How an antibody reads the acidic helix of HigA

The binder in this post covers a mixed patch on HigA, a bacterial antitoxin protein. At its center is a helix rich in glutamates, with methionine, isoleucine, proline and phenylalanine close by. Other helices add a greasy edge, while loops contribute arginine, lysine and threonine. A partner here meets negative charge and oily surface side by side.

The binder is an antibody Fv with a heavy chain (HC) and a light chain (LC), each numbered sequentially from its first residue. Every structure and binding effect described here is a plausible computed prediction, not a measurement.

Target, HigA: MKMKTRTRKPTSVGEMLNEEFLIPLKLTQKVFADHLGVDVKTINRLINGRTSVTATLALKIASALGTTPEFWMNLQIATDLWELQNTKIKLPGQISA
Starting binder, HC and LC: VH: EVQLQESGAELMKPGASVKISCKATGYDVTMRRVEWIKQRPGHSLEWIGEILAINGIIYYNEKVKGKVTFTADASSNTAYMQLSSLTSEDSAVYYCARRSGYIGYWGQGTTLTVSS VL: DIELTQSPATLSVTPGDSVSLSCRASQSVNKYLHWYQQKSHESPRLLIKYASERASGIPSRFSGSGSGTDFTLSINSVETEDFGVYFCQQVNSKPYTFGGGTKLDIK

In the starting model, HC R32 and HC R33 form salt bridges with the target's glutamates: R32 with E15 and E20, R33 with E20. HC M31 packs against T11, M16 and L75, and HC I54 and N55 rest on F71. HC S100 hydrogen-bonds to E19. On the light chain, Y32 packs on K26 and the V91 backbone hydrogen-bonds to it. Each variant below changes the best design so far.

1. What happens if HC R33→N shortens the arginine facing E20? Prediction: strongly deleterious, so the starting design is kept. R33 has a salt bridge with E20, hydrogen bonds to it through both backbone and side chain, and packing on E20 and P24. The model finds no reliable placement for N33. A likely reason is that asparagine is both smaller and uncharged, leaving little to replace what arginine supplied.

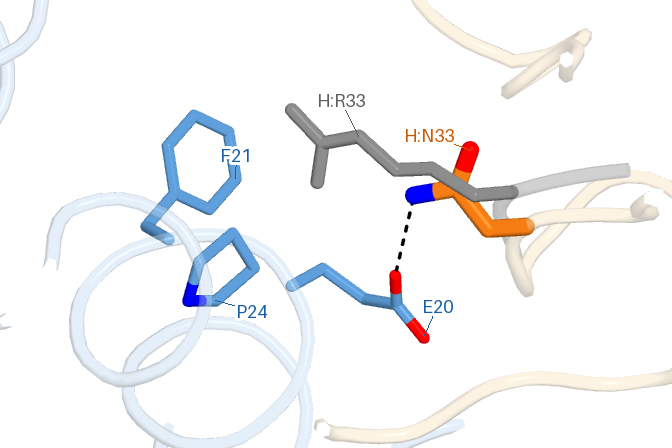
HC R33→N beside target residues E20, F21 and P24, with the old side chain in gray, the new one in orange and the target in blue. Only one of the repeated predictions is pictured each time, with dashes for its possible hydrogen bonds; the text follows the consensus of the predictions, so the two can differ.

2. Can HC I54→V/R99→P, a trimmed side chain in CDR-H2 and a proline in CDR-H3, improve the fit? Prediction: beneficial, and this variant becomes the best design so far. V54 still packs on F71, and position 99 only grazes E20 before and after. S100 loses its hydrogen bond to the E19 backbone but keeps another to E19. These contacts do not explain the gain, and the two substitutions cannot be separated here.

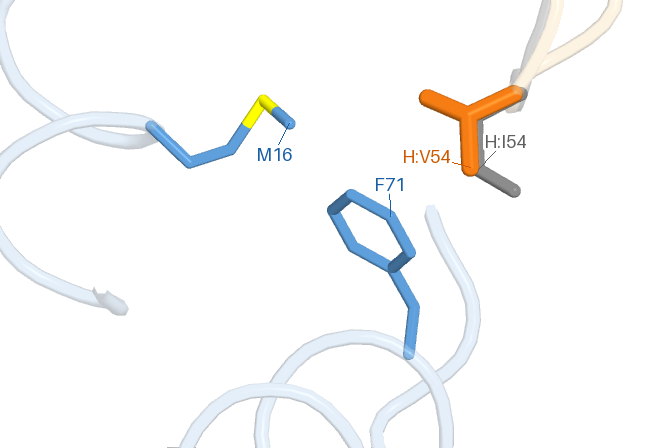
HC I54→V beside target residues M16 and F71.

3. Would an aromatic ring serve at the same CDR-H3 position, with HC P99→F? Prediction: a large loss in computed binding; P99 stays. Neither residue has more than a glancing contact with E20, though S100 loses its hydrogen bond to E19. Phenylalanine is much bulkier than proline and may disturb the loop, but the contacts alone do not account for so large an effect.

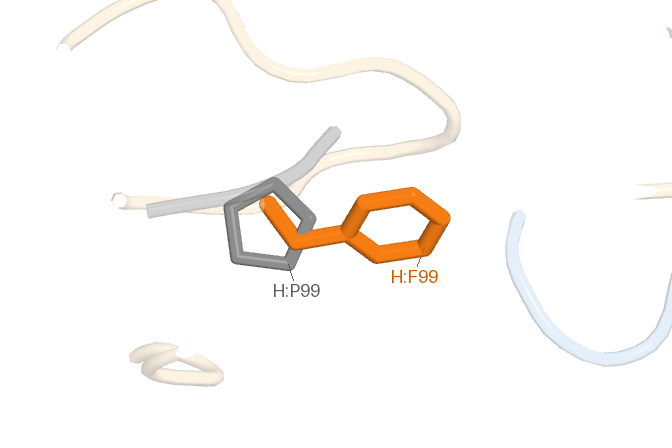
HC P99→F, with no target residue close enough to be drawn.

4. How does the acidic helix respond to HC R32→N/R33→N, which replaces both arginines? Prediction: this variant is strongly disfavored by the calculation and is set aside. The old side chains form salt bridges with E15 and E20, while neither asparagine gets a dependable placement. Losing two positive charges opposite glutamates plausibly hurts. R33→N was already very costly alone, so the share due to R32→N remains unknown.

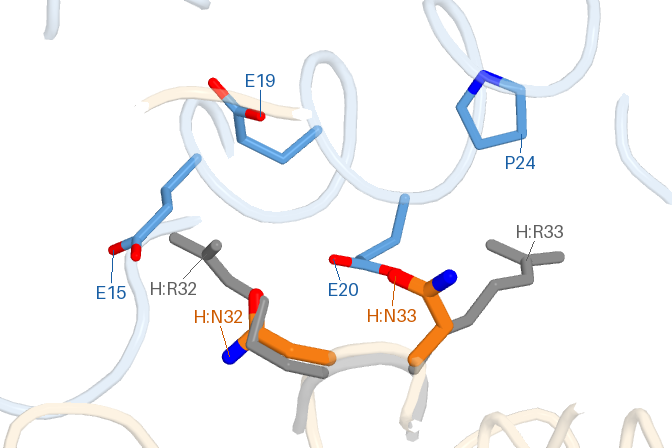
HC R32→N/R33→N laid onto the earlier design's pose, near target residues E15, E19, E20 and P24.

5. Is HC M31→L/S100→G a harmless pair of trims? Prediction: deleterious, and the best design so far is unchanged. L31 keeps the packing on T11, M16 and L75. G100 has no side chain to replace serine's hydrogen bond to E19 and makes only slight contact with E19 and I23. New contacts appear elsewhere, including a D28 salt bridge with the target's R6, yet they do not rescue the variant. Which substitution costs more is unresolved.

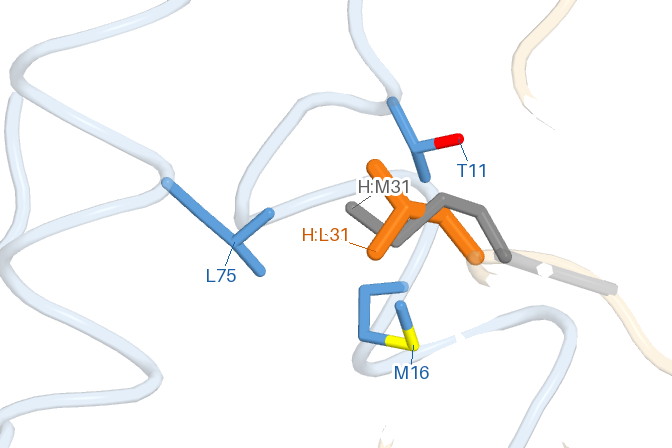
HC M31→L beside target residues T11, M16 and L75.

6. Can lysine stand in for arginine, with HC R32→K? Prediction: neutral, so R32 is retained. K32 keeps the salt bridges with E15 and E20, adds one with E19, and still packs on E20. Meanwhile R33 loses its packing on E20 and P24, and S100 loses its hydrogen bond to E19. The preserved positive charge probably explains why the swap is tolerated.

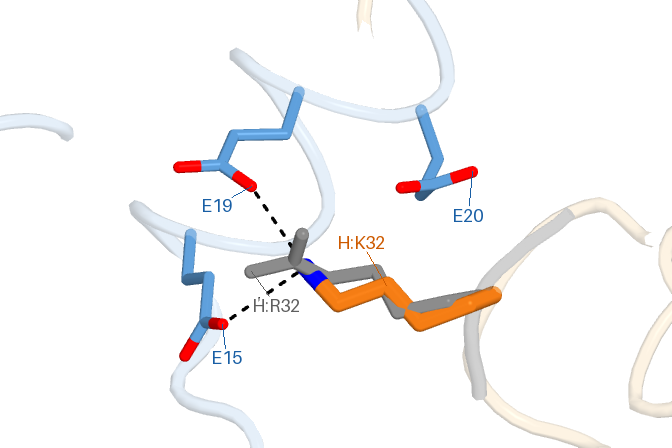
HC R32→K beside target residues E15, E19 and E20.

7. What if HC G26→E/S100→N adds a negative charge near the target's R8 and enlarges the CDR-H3 serine? Prediction: essentially no change, and neither substitution is carried forward. E26 merely brushes R8, as G26 did. N100 loses the hydrogen bond to E19 and lightly touches E19 and I23, while R32 gains a salt bridge with E19. That extra charge pairing may offset the lost bond.

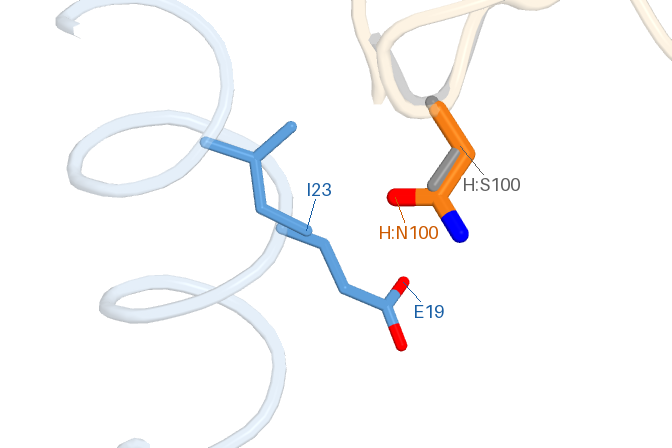
HC S100→N beside target residues E19 and I23.

8. Does HC D28→M/R32→N, which removes a charge at each position, leave the interface intact? Prediction: a large negative effect; the variant is dropped. D28 had only a marginal contact with R8, whereas R32 had its salt bridges with E15 and E20. Neither M28 nor N32 is placed reliably. Loss of the positive charge facing the glutamates is a reasonable suspect, but the pair is not separated.

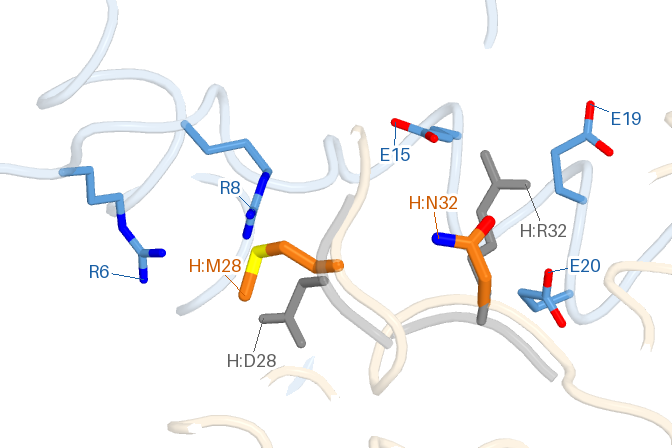
HC D28→M/R32→N laid onto the earlier design's pose, near target residues R6, R8, E15, E19 and E20.

9. What does HC R32→K/LC Y50→Q reveal about the light chain? Prediction: computed binding goes down, leaving the best design so far in place. K32 again pairs with E15, E19 and E20, and R33 again loses its packing on E20 and P24. Since R32→K alone is neutral in this same background, the loss points to Y50→Q. Tyrosine's slight contact with I23 vanishes, perhaps because polar glutamine suits that oily neighbor less well.

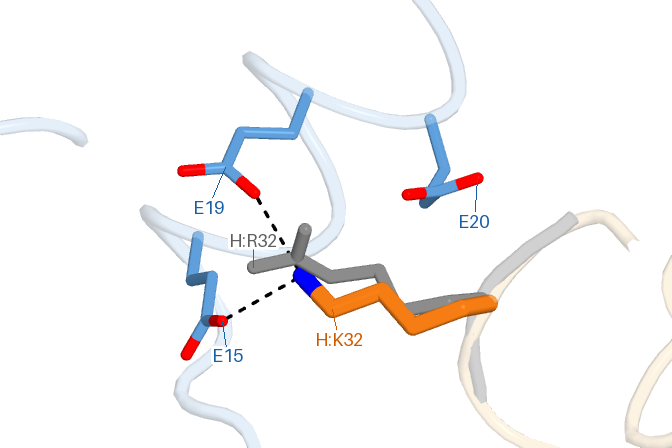
HC R32→K beside target residues E15, E19 and E20.

10. Can an aromatic residue replace the second arginine, as in HC Y27→F/R33→Y? Prediction: about level with the best design so far, which is not replaced. Y33 keeps the backbone hydrogen bond to E20 and packs on it, but gives up the salt bridge, the side-chain hydrogen bond and the packing on P24. S100 also loses its bond to E19. Tyrosine's size may compensate for the missing charge where small asparagine could not.

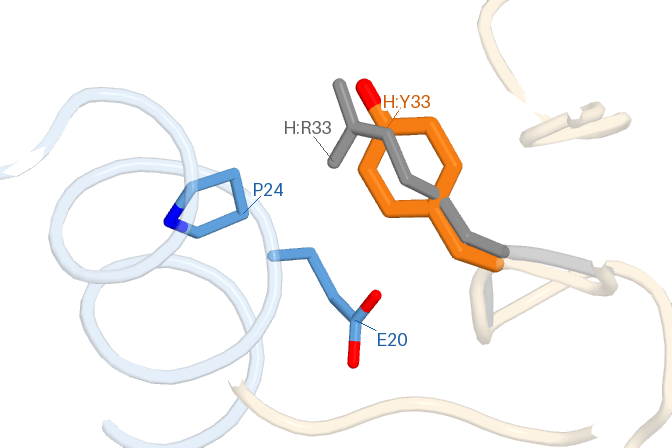
HC R33→Y beside target residues E20 and P24.

11. Does HC Y27→F/LC N92→H strengthen the light chain's hold on K26? Prediction: neutral, with no update to the design. F27 touches R8 as lightly as Y27 did. H92 gains a backbone hydrogen bond to K26, where N92 had only marginal contact. The added bond brings no predicted benefit in this pair, and the contacts do not show why.

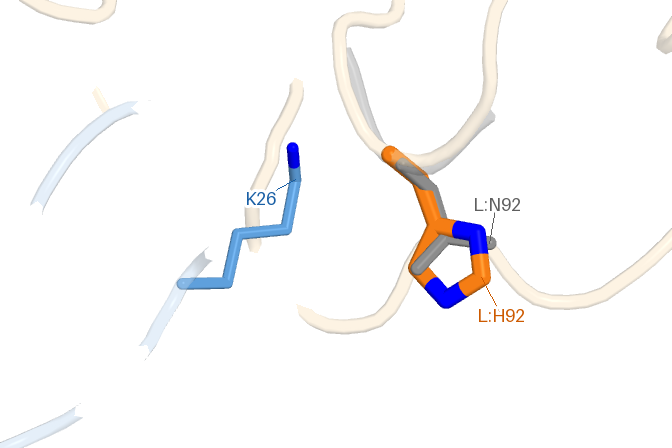
LC N92→H beside target residue K26.

12. Will HC R33→K/S100→L preserve charge while adding grease? Prediction: deleterious, so both original residues remain. K33 keeps its backbone and side-chain hydrogen bonds to E20 and packs there, but loses the salt bridge and the contact with P24. L100 cannot replace serine's side-chain hydrogen bond to E19 and only skims I23. R32 gains a salt bridge with E19, but M31 loses M16. The blame cannot be divided between the substitutions.

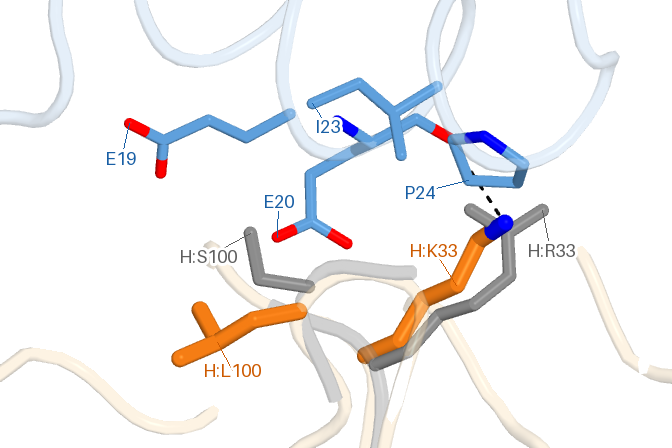
HC R33→K/S100→L beside target residues E19, E20, I23 and P24.

13. Is there room for a larger ring over F71, with HC V54→Y? Prediction: no meaningful change, and V54 stays. Y54 packs on F71 and reaches L75 as well. M31 exchanges packing on M16 for packing on P10, while R32 gains a salt bridge with E19. Valine and tyrosine both offer nonpolar surface to F71, which may be why the calculation scarcely distinguishes them.

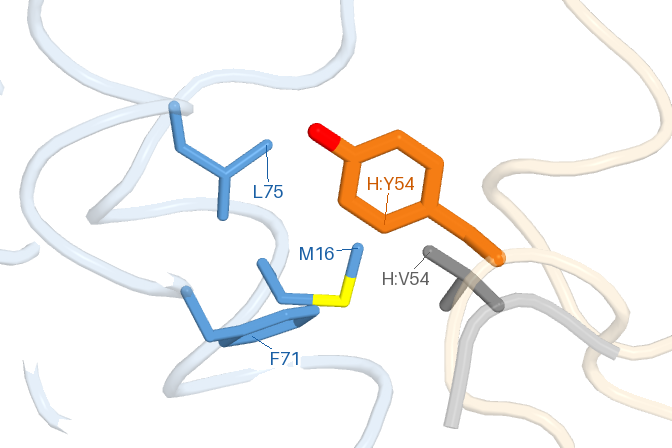
HC V54→Y beside target residues M16, F71 and L75.

14. What follows from HC V29→I/LC N92→Q, one substitution away from the target and one beside K26? Prediction: a positive effect; both changes are carried forward in a new best design so far. Residue 29 has no steady target contact in either form. Q92 gains a backbone hydrogen bond to K26, and R32 gains a salt bridge with E19. H92 made the same kind of bond without a benefit, so that bond alone is not a sufficient explanation, and credit stays shared.

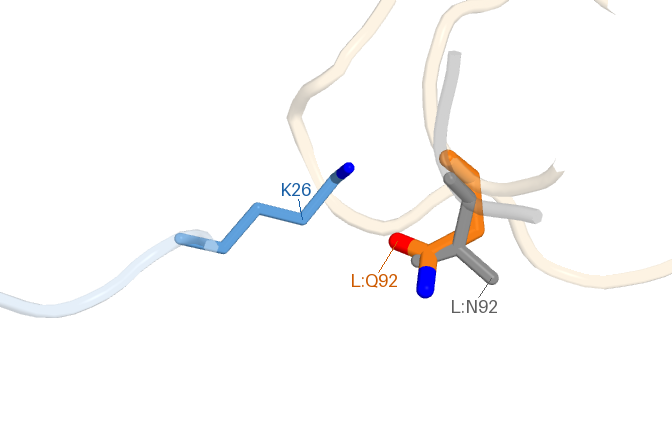
LC N92→Q beside target residue K26.

15. Can the center of the interface accept HC L52→S/G101→K? Prediction: strongly disfavored by the calculation, so the variant is rejected. L52 packs on E20 and G101 lies lightly against I23; neither replacement is placed with confidence. Serine offers less nonpolar surface, and lysine brings bulk and charge near an oily isoleucine. Either could be harmful, but their effects are not isolated.

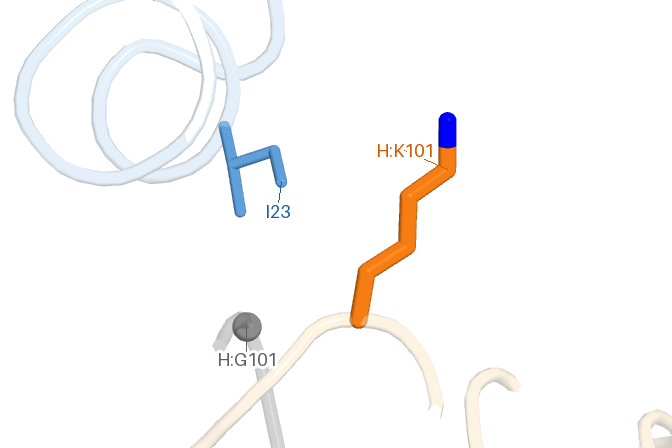
HC G101→K laid onto the earlier design's pose, near target residue I23.

16. Does a greasy side chain suit the phenylalanines better than a polar one, as HC N55→L would test? Prediction: beneficial, and L55 enters the best design so far. N55 packed on F71; L55 packs on both F21 and F71. M31 also regains L75, while R33 loses P24. Replacing a polar side chain with a nonpolar one beside two aromatic rings is the likely source of the gain.

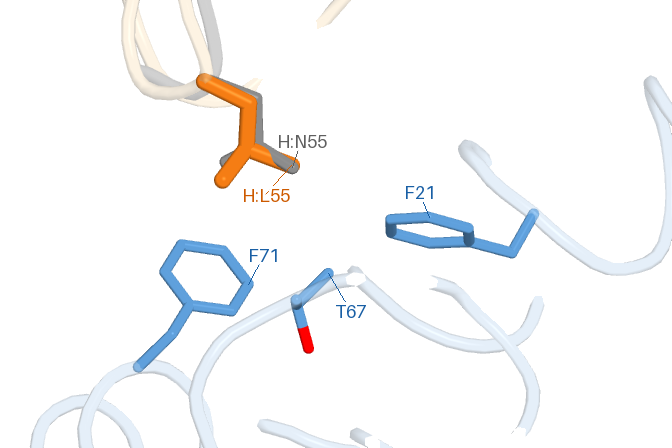
HC N55→L beside target residues F21, T67 and F71.

17. Would HC V54→W/LC Y32→Q combine a broad ring with a more polar light chain? Prediction: a loss, so the variant is not adopted. W54 packs on M16 and F71, and Q32 still packs on K26. However, M31 loses L75 and Q92 loses its backbone hydrogen bond to K26. Tryptophan's bulk or tyrosine's missing ring could be responsible; the pair does not tell us which.

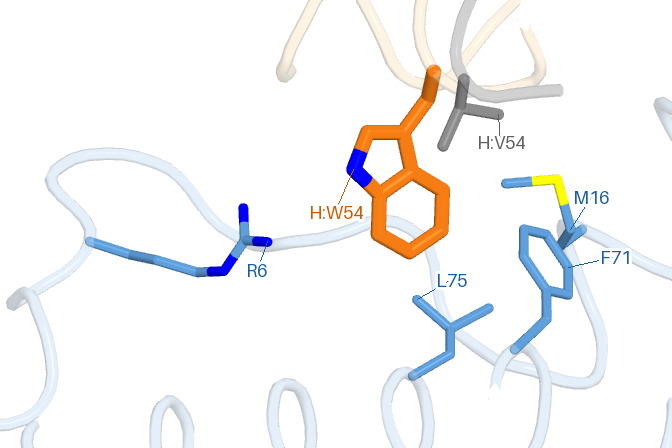
HC V54→W beside target residues R6, M16, F71 and L75.

18. What if HC V54→I restores the original isoleucine in the improved background? Prediction: neutral, and valine is retained. I54 packs on F71 just as V54 does. M31 loses M16 and L75 but gains P10, while L52 loses its packing on E20. The two side chains are similarly nonpolar, which fits the lack of a clear preference despite those shifts.

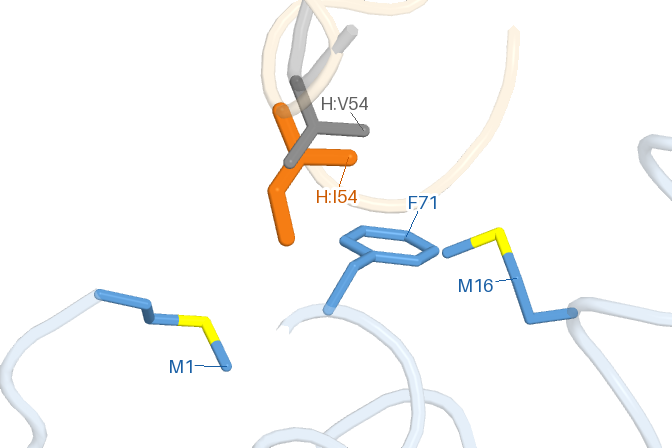
HC V54→I beside target residues M1, M16 and F71.

The overall best design carries HC V29→I, I54→V, N55→L and R99→P, together with LC N92→Q. Its predicted gain over the starting binder is large, and its interface is modelled with confidence.

Final binder, HC and LC: VH: EVQLQESGAELMKPGASVKISCKATGYDITMRRVEWIKQRPGHSLEWIGEILAVLGIIYYNEKVKGKVTFTADASSNTAYMQLSSLTSEDSAVYYCARPSGYIGYWGQGTTLTVSS VL: DIELTQSPATLSVTPGDSVSLSCRASQSVNKYLHWYQQKSHESPRLLIKYASERASGIPSRFSGSGSGTDFTLSINSVETEDFGVYFCQQVQSKPYTFGGGTKLDIK

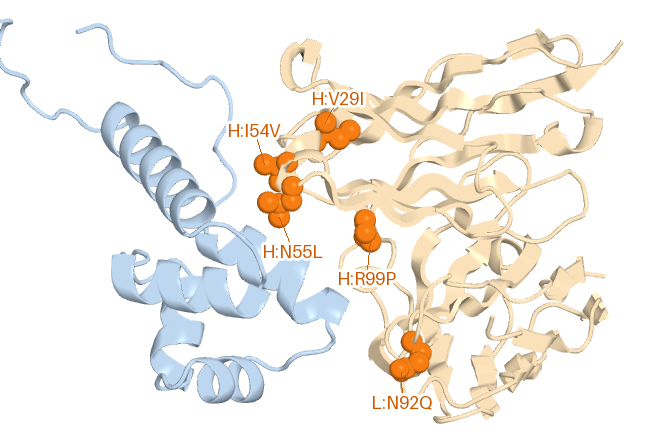
The whole final complex, with the target in pale blue, the binder in pale orange and the side chains that differ from the start shown as orange spheres.

What this target wants from a binder, according to the predictions, is positive charge over its glutamates and nonpolar surface over its phenylalanines. At HC 32, arginine and lysine both suit E15, E19 and E20; asparagine appears only in costly pairs. At HC 33, arginine serves E20 well and tyrosine is tolerated alongside Y27→F, but asparagine alone is severely disfavored. Lysine there remains unresolved because it was paired with S100→L.

Near F71, HC 54 accepts valine, isoleucine or tyrosine, while tryptophan is uncertain. HC 55 favors leucine, which also reaches F21. Keeping M31 and L52 is prudent, though their replacements were tried only in losing pairs.

In CDR-H3, proline at 99 is favored over phenylalanine. Its advantage over arginine is less certain because it arrived with I54→V, although the later neutral return to isoleucine hints that proline mattered more. At HC 100, serine is a sound choice and asparagine is tolerated with G26→E; glycine and leucine occur only in losing pairs.

On the light chain, the predictions favor keeping Y50 and support Q92 near K26, with credit for the latter shared with V29→I. Y32 and the V91 backbone also meet K26, but neither was tested alone. Above all, avoid giving up positive charge at HC 32 without a proven substitute, placing a small neutral residue at HC 33, or putting a bulky ring at HC 99.